The target is a UPF0147 family protein from archaea, a small protein whose binding site here lies mostly on helices. The binder is a nanobody, a single antibody domain that makes contact mainly through three loops, CDR1, CDR2 and CDR3. Residues are numbered sequentially along each chain shown.

Target sequence: MTSVDEVITLLKEISEDPHATKNTKSKIEGIIKILSAEEELSMRLNKASHELDELASNSDIDSYTRTQLLGVVSALETVDEE

Starting nanobody: QVQLAESGGGLVQAGGSLRLSCAASGRTSILVNMGWFRQAPGKERDFVAGITLADGDTYYADSVKGRFTITRDNYKNTLYLQMDSLKPEDTAVYYCKGFGLKRGPDDPPNVWGQGTLVTVSS

Folding the sequences together gives this model.
Amino acid sequence: MTSVDEVITLLKEISEDPHATKNTKSKIEGIIKILSAEEELSMRLNKASHELDELASNSDIDSYTRTQLLGVVSALETVDEE
Amino acid sequence: QVQLAESGGGLVQAGGSLRLSCAASGRTSILVNMGWFRQAPGKERDFVAGITLADGDTYYADSVKGRFTITRDNYKNTLYLQMDSLKPEDTAVYYCKGFGLKRGPDDPPNVWGQGTLVTVSS
Repeated sequence: MTSVDEVITLLKEISEDPHATKNTKSKIEGIIKILSAEEELSMRLNKASHELDELASNSDIDSYTRTQLLGVVSALETVDEE
Repeated sequence: QVQLAESGGGLVQAGGSLRLSCAASGRTSILVNMGWFRQAPGKERDFVAGITLADGDTYYADSVKGRFTITRDNYKNTLYLQMDSLKPEDTAVYYCKGFGLKRGPDDPPNVWGQGTLVTVSS
């Protein structure tokens, strides 16, 4: 079972990595805000998943950042409603 | 906690091949991706190759595409880097890295091995 806070921790690590561009860091901050919002868990997960998929598909990110983001997408899919 | 142990480094002639191994032990279920980095003398640690553990998707630095292959043995929890057509510029200490969930006080998001030296002579 994976928690929202665990996914936020992964996202923060990616954002702080020297490989992350300014655009990537900005997008990650937005995703963290979505996950931290006062909304139903399922709604937050759906919105965050869409934003993450979009970011991970961006042709401008390097292979290392893409690998990390796709790992987070996988983790996000295992988050419970608790 | 997760522990990573690299092996397989050594001295090889340019044009040669080596296979690096990284054995993962401990709470490996928290890992979401793994990869290889390298650090040449006086340089920063650079990305070489990565793999997502759920889907097995692989990614490579441009400098190694077509020459290096990252694979994982899910049964043995072992990550491999097959290095072919080696060049002197590939000389570096190679590090295995894991990226994972923090579920205990000793679970870091980033886990590094000790490194294994690869020297490619001309």

One part of the site runs along a helix through Glu6, Leu10, Glu13 and Ile14 of the target, with Met1 and Thr2 in a loop nearby. The other part runs from Ser63 to Ala75 and includes Tyr64, Arg66, Thr67, Leu70 and Gly71. It is a mixed surface: greasy patches, a few acids and one prominent arginine.

The structures and the outcomes are both computed: each effect comes from comparing how a structure prediction model scores the interface before and after a change, and nothing was measured in a laboratory. Whether any of these nanobodies really binds is unknown. Each mutant is compared with the best design so far, called the reference.

## Tyr59 and Phe99 to leucine

Can leucine stand in for two aromatic residues? The mutations are p.Tyr59Leu in CDR2 and p.Phe99Leu in CDR3. In the reference, the binder's Tyr59 lies against Ser63, Arg66, Thr67 and Leu70 of the target, while Phe99 sits against Leu10, Glu13 and Ile14.

The pair is predicted to be strongly harmful, and the reference stays unchanged. The model no longer places the binder with confidence, so no new contacts can be read. Losing two aromatic rings may cost more surface than leucine gives back, but the pair cannot show which loss matters.

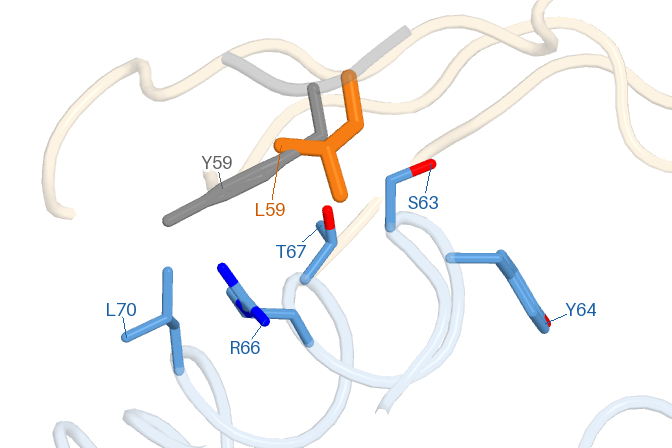
p.Tyr59Leu, with the old side chain in gray, the new one in orange and target residues Ser63, Tyr64, Arg66, Thr67 and Leu70 in blue. These views use one predicted model apiece and draw its polar contacts as dashes; a bond that most other predictions lack is treated as absent in the text.

## Leu101 to serine, Arg103 to histidine

What if two neighboring CDR3 positions change character? The mutations are p.Leu101Ser and p.Arg103His. Leu101 packs against the target's Thr2 and Leu10. Arg103 hydrogen-bonds to Thr2 and to the backbone of Met1, and forms a salt bridge with Glu6.

This mutant scores far below the reference, which is kept. Its position on the target is too uncertain to interpret. Serine is smaller and more polar than leucine, and histidine is a weaker partner for an acid than arginine, so either change could contribute.

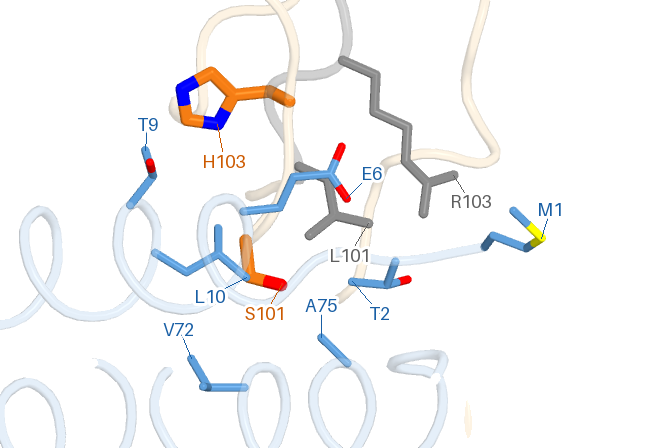
p.Leu101Ser and p.Arg103His, laid onto the earlier design's pose, near target residues Met1, Thr2, Glu6 and Leu10.

## Asn33 to glycine

Does the side chain at position 33 matter? The mutation p.Asn33Gly removes it from CDR1. Asn33 packs against the target's Thr67, and its side chain hydrogen-bonds to that residue's backbone.

By the score, the mutant is greatly inferior, so Asn33 stays. No reliable pose remains to compare. Glycine has no side chain with which to make the hydrogen bond, and that is a likely reason for the drop.

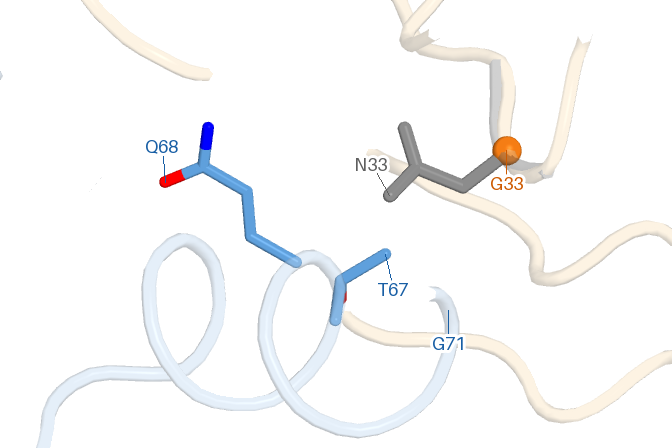
p.Asn33Gly, laid onto the earlier design's pose, near target residues Thr67, Gln68 and Gly71.

## Gly50 to serine, Tyr59 to histidine

Could two small shifts in CDR2 suit the helix? The mutations are p.Gly50Ser and p.Tyr59His. Gly50 makes only marginal contact with Thr67 of the target, while Tyr59 still covers Ser63, Arg66, Thr67 and Leu70.

The prediction is strongly deleterious, and neither mutation is carried forward. The model offers no dependable placement, so the contacts do not explain the result or separate the added serine side chain from the loss of tyrosine.

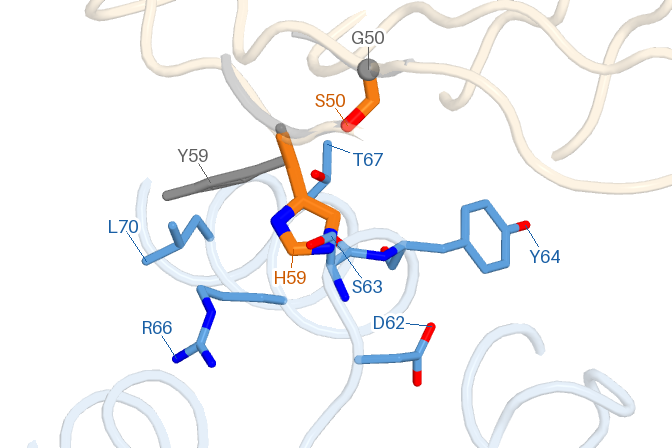
p.Tyr59His and p.Gly50Ser, laid onto the earlier design's pose, near target residues Ser63, Arg66, Thr67 and Leu70.

## Tyr59 to lysine, Phe99 to serine

How does the site respond to a positive charge at 59 and a small polar residue at 99? The mutations are p.Tyr59Lys and p.Phe99Ser. They replace the same two aromatic residues as before, one beside the target's Arg66 and the other against Leu10, Glu13 and Ile14.

Binding is predicted to weaken greatly, and the reference holds. Again the docked arrangement is not trustworthy. Lysine would bring a like charge toward Arg66, and serine is too small to replace phenylalanine's packing; both may contribute.

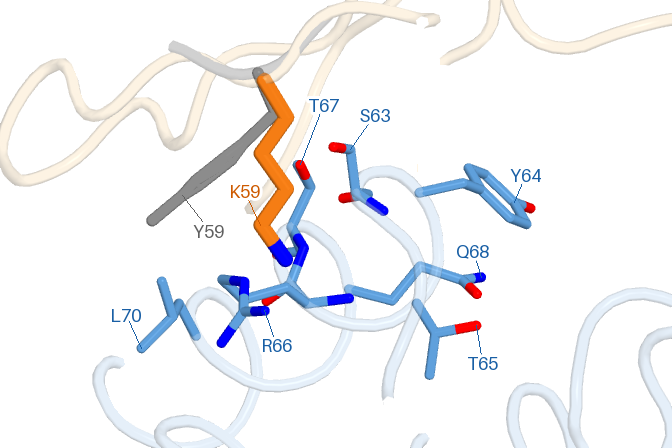
p.Tyr59Lys, laid onto the earlier design's pose, near target residues Ser63, Arg66, Thr67 and Leu70.

## Val32 to lysine

Will position 32 accept a charge? The mutation is p.Val32Lys in CDR1. Val32 is a compact, greasy side chain resting on Gly71 of the target.

The mutant falls far below the reference, and Val32 remains. The model cannot settle on a confident complex. A long, charged lysine is probably a poor match for a spot that valine fills with nonpolar contact.

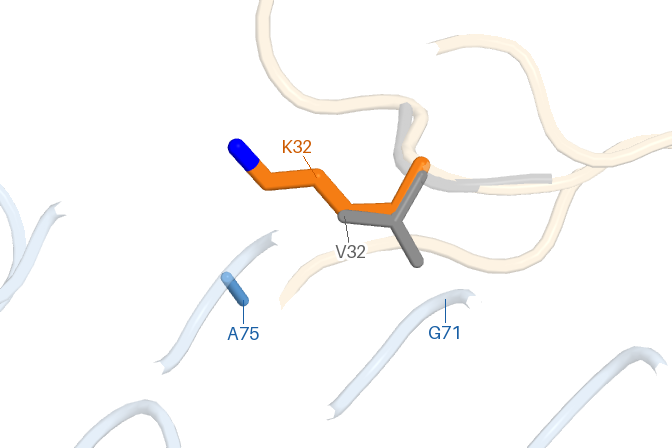
p.Val32Lys, laid onto the earlier design's pose, near target residues Gly71 and Ala75.

## Arg103 to tyrosine

Can an aromatic residue do arginine's job? The mutation p.Arg103Tyr is made alone. Arg103 holds the target's Glu6 through a salt bridge and also hydrogen-bonds to Thr2 and to the backbone of Met1.

It is predicted to be very harmful, so arginine is kept. The complex is no longer confidently modelled. Tyrosine has no positive charge to pair with Glu6, which plausibly accounts for much of the loss.

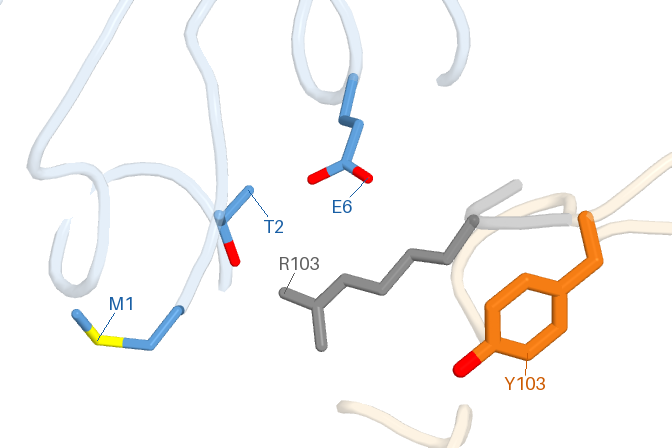
p.Arg103Tyr near target residues Met1, Thr2 and Glu6.

## Gly100 to isoleucine, Asn110 to glutamine

Is there room for more bulk in CDR3? The mutations are p.Gly100Ile and p.Asn110Gln. Gly100 only grazes the target's Leu10, and Asn110 hydrogen-bonds to Glu13.

The pair is far inferior by the score, and the reference does not change. No new contact can be assigned with confidence. Both side chains grow, and the extra size may disturb the loop, but the two effects cannot be told apart.

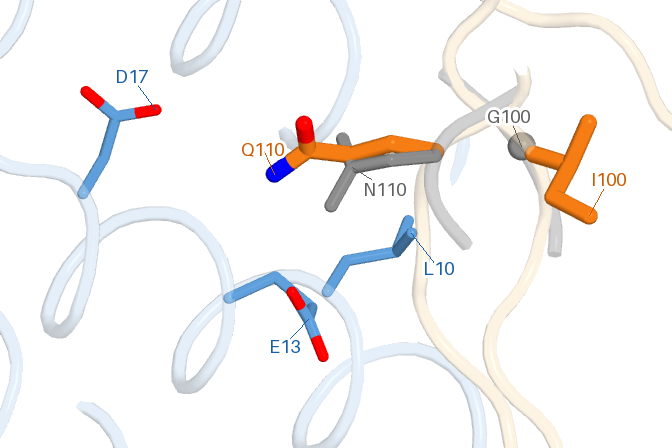
p.Asn110Gln and p.Gly100Ile, laid onto the earlier design's pose, near target residues Leu10, Glu13 and Asp17.

## Tyr59 to aspartate

What does a negative charge do at position 59? The mutation p.Tyr59Asp is made alone. It replaces the ring that touches Ser63, Arg66, Thr67 and Leu70 of the target.

This one is predicted to be beneficial, and Asp59 enters the reference. The new residue packs against Ser63 and forms a salt bridge with Arg66, though it gives up Thr67 and Leu70. Elsewhere, the binder's Asp55 gains a hydrogen bond to Ser74 but comes close to the like-charged Glu77. The opposite charge facing Arg66 is the likeliest source of the gain.

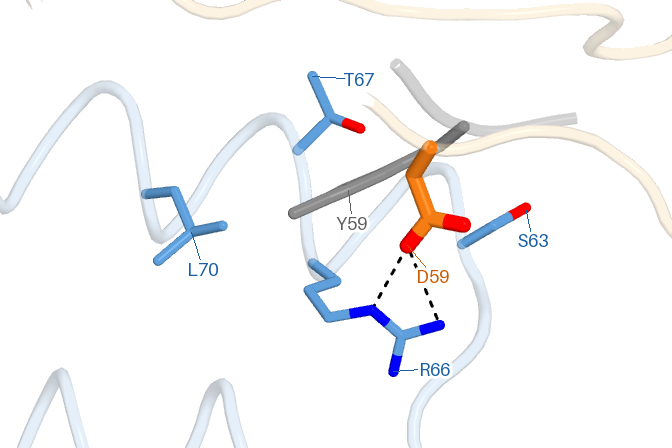
p.Tyr59Asp near target residues Ser63, Arg66, Thr67 and Leu70.

## Val32 to isoleucine

Would a slightly larger greasy side chain fill position 32 better? The mutation is p.Val32Ile, where valine touches the target's Gly71.

The predicted effect is neutral, and Val32 stays in the reference. Ile32 reaches Leu10 and Val72 as well as Gly71, and Asp59 gains a hydrogen bond to Ser63. The contacts do not explain why these additions leave the score about where it was.

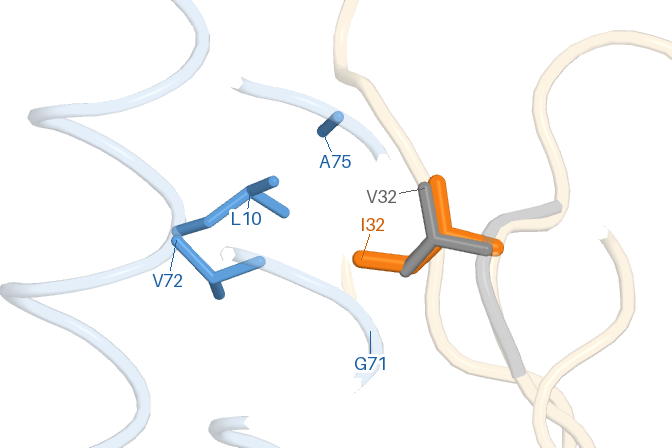
p.Val32Ile near target residues Leu10, Gly71, Val72 and Ala75.

## Asp55 to threonine, Asp59 to isoleucine

What if CDR2 gives up both aspartates? The mutations are p.Asp55Thr and p.Asp59Ile. In the reference, Asp55 hydrogen-bonds to the target's Ser74 near Glu77, and Asp59 packs against Ser63 and pairs with Arg66.

The mutant scores below the reference, so both aspartates remain. Thr55 now makes only slight contact with Ser74, while Ile59 packs against Ser63, Arg66 and Thr67. The wider packing does not make up the difference; loss of the salt bridge is a plausible cause, though Asp55 changes too.

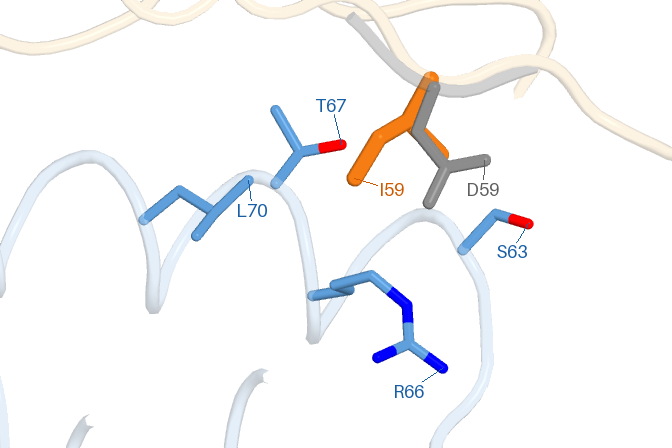
p.Asp59Ile near target residues Ser63, Arg66, Thr67 and Leu70.

## Gly50 to aspartate, Phe99 to alanine

How much do a new charge at 50 and a trimmed side chain at 99 matter? The mutations are p.Gly50Asp and p.Phe99Ala. Gly50 lies at the edge of contact with Thr67, while Phe99 packs against Leu10, Glu13, Ile14 and Gln68 of the target.

Together they are predicted to weaken binding severely, and neither is kept. The pose is again uncertain. Alanine cannot cover the area that phenylalanine does, a probable factor, but the aspartate's share is unknown.

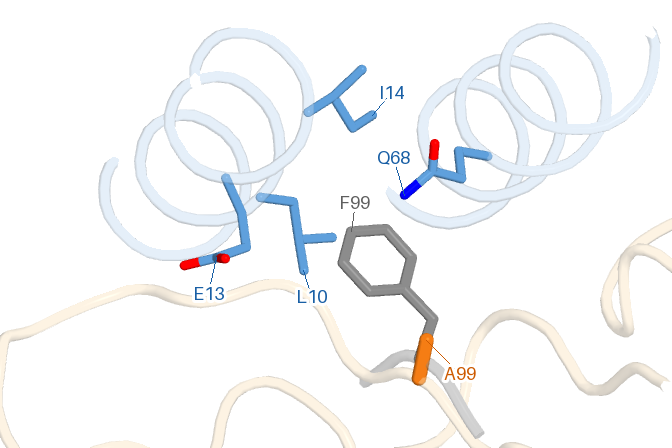
p.Phe99Ala, laid onto the earlier design's pose, near target residues Leu10, Glu13, Ile14 and Gln68.

## Val32 to methionine, Arg103 to asparagine

Can the binder adjust when both CDR1 and CDR3 change? The mutations are p.Val32Met and p.Arg103Asn. Val32 rests on the target's Gly71, and Arg103 supplies the links to Met1, Thr2 and Glu6.

The mutant is inferior by the score, and the reference stands. The whole pose shifts: Met32 touches Thr67 and Gly71, Asn103 has no steady partner, and Asn33 now hydrogen-bonds to the backbone of Tyr64. Asparagine carries no charge for Glu6, which may explain part of the loss, although methionine cannot be ruled out.

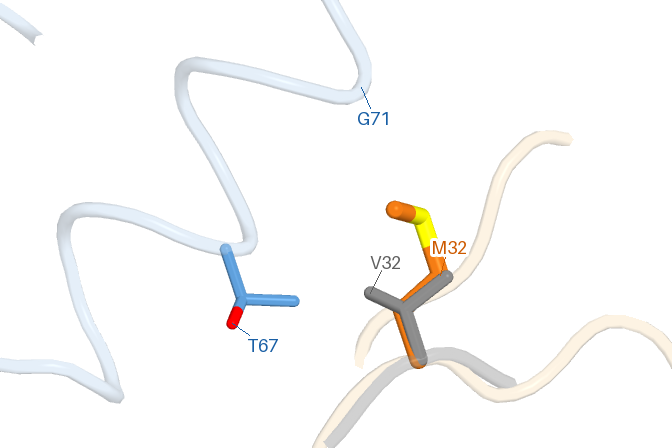
p.Val32Met, with the old binder laid onto the new pose, near target residues Thr67 and Gly71.

## Thr52 to valine

Does position 52 prefer a polar or a greasy side chain? The mutation p.Thr52Val swaps residues of similar size in CDR2. Thr52 packs against Leu70 of the target.

The mutant is superior by the score, and Val52 joins Asp59 in the reference. Val52 touches both Leu70 and Gly71. Asp55 loses its hydrogen bond to Ser74, and also its closeness to Glu77. The less polar valine probably suits Leu70 better.

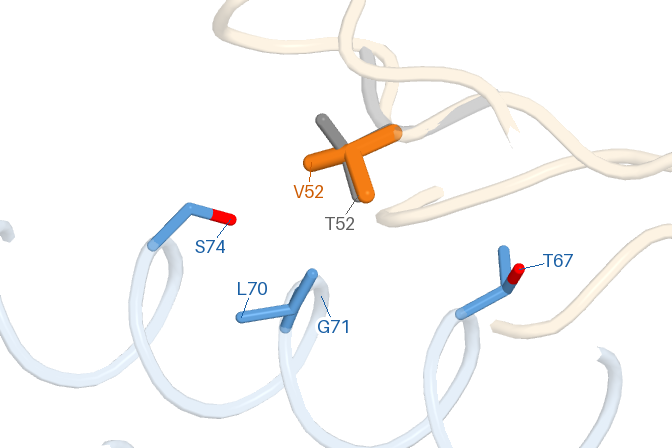
p.Thr52Val near target residues Thr67, Leu70, Gly71 and Ser74.

## Ile30 to serine, Asp59 to tyrosine

With Val52 in place, what does tyrosine do at position 59? The mutations are p.Ile30Ser in CDR1 and p.Asp59Tyr in CDR2. Ile30 has no steady contact with the target, while Asp59 packs against Ser63 and pairs with Arg66.

The pair is predicted to strengthen binding, and both mutations are carried forward. Ser30 still touches nothing steadily. Tyr59 packs against Arg66, Thr67 and Leu70, and Val52 gains contact with Thr67. The broader packing of an aromatic ring next to Val52 may outweigh the lost salt bridge, but Ser30's share is unresolved.

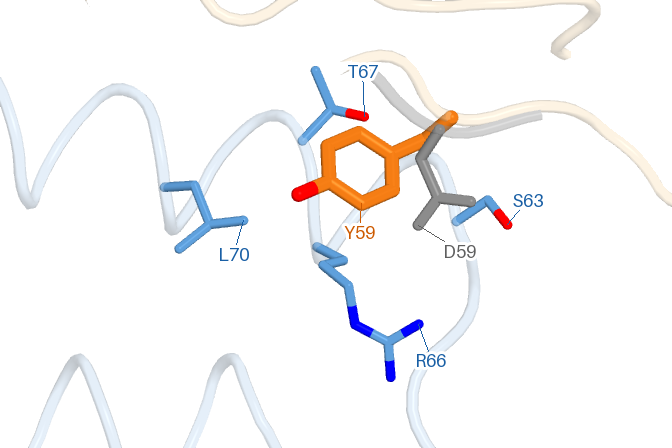
p.Asp59Tyr near target residues Ser63, Arg66, Thr67 and Leu70.

## Asn33 to histidine

Can another polar side chain replace asparagine at 33? The mutation is p.Asn33His. As at the start, Asn33 packs against the target's Thr67 and hydrogen-bonds to its backbone.

The change is predicted to be highly deleterious, and Asn33 stays. The model loses confidence in the complex. Histidine is larger than asparagine and may not fit closely enough to keep that bond.

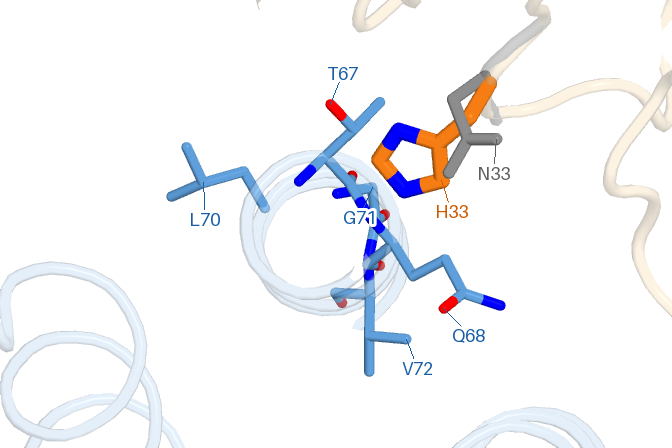
p.Asn33His, laid onto the earlier design's pose, near target residues Thr67, Gln68, Leu70 and Gly71.

## The best design

The best design is the last reference. It differs from the start by p.Ile30Ser and p.Thr52Val, with tyrosine back at position 59. It is predicted to be far superior to the starting nanobody, and its interface is modelled with confidence.

Final nanobody: QVQLAESGGGLVQAGGSLRLSCAASGRTSSLVNMGWFRQAPGKERDFVAGIVLADGDTYYADSVKGRFTITRDNYKNTLYLQMDSLKPEDTAVYYCKGFGLKRGPDDPPNVWGQGTLVTVSS

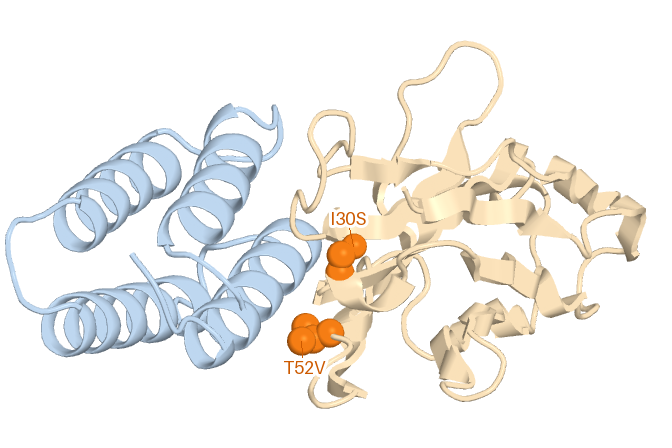
The whole final complex, with the target in pale blue, the binder in pale orange and the side chains that differ from the start as orange spheres.

## What this target wants from a binder

The predictions favor a binder that matches each patch of the site with its own chemistry. At position 33, they favor asparagine, which hydrogen-bonds to the backbone of Thr67; glycine and histidine each fail alone. At 103, they favor arginine, whose charge answers Glu6. Tyrosine alone is much worse there, and the histidine and asparagine mutants point the same way, though each came with a second change.

Position 32 calls for a modest greasy side chain beside Gly71: valine and isoleucine score alike, while lysine is strongly disfavored. At 52, valine is favored over threonine, next to Leu70.

Position 59 depends on its surroundings. Aspartate beats tyrosine beside Thr52, by pairing with Arg66, yet tyrosine returns to advantage beside Val52, in a step shared with Ser30. Lysine, a like charge near Arg66, looks unwise, though it was only tried alongside another change.

Phe99 is best left alone, since every mutant that shrinks it does much worse, but always with a partner mutation that may share the blame. The same caution covers Leu101, Asn110 and the glycines at 50 and 100: their changes came only in pairs, so keeping them is the safer choice rather than a proven need.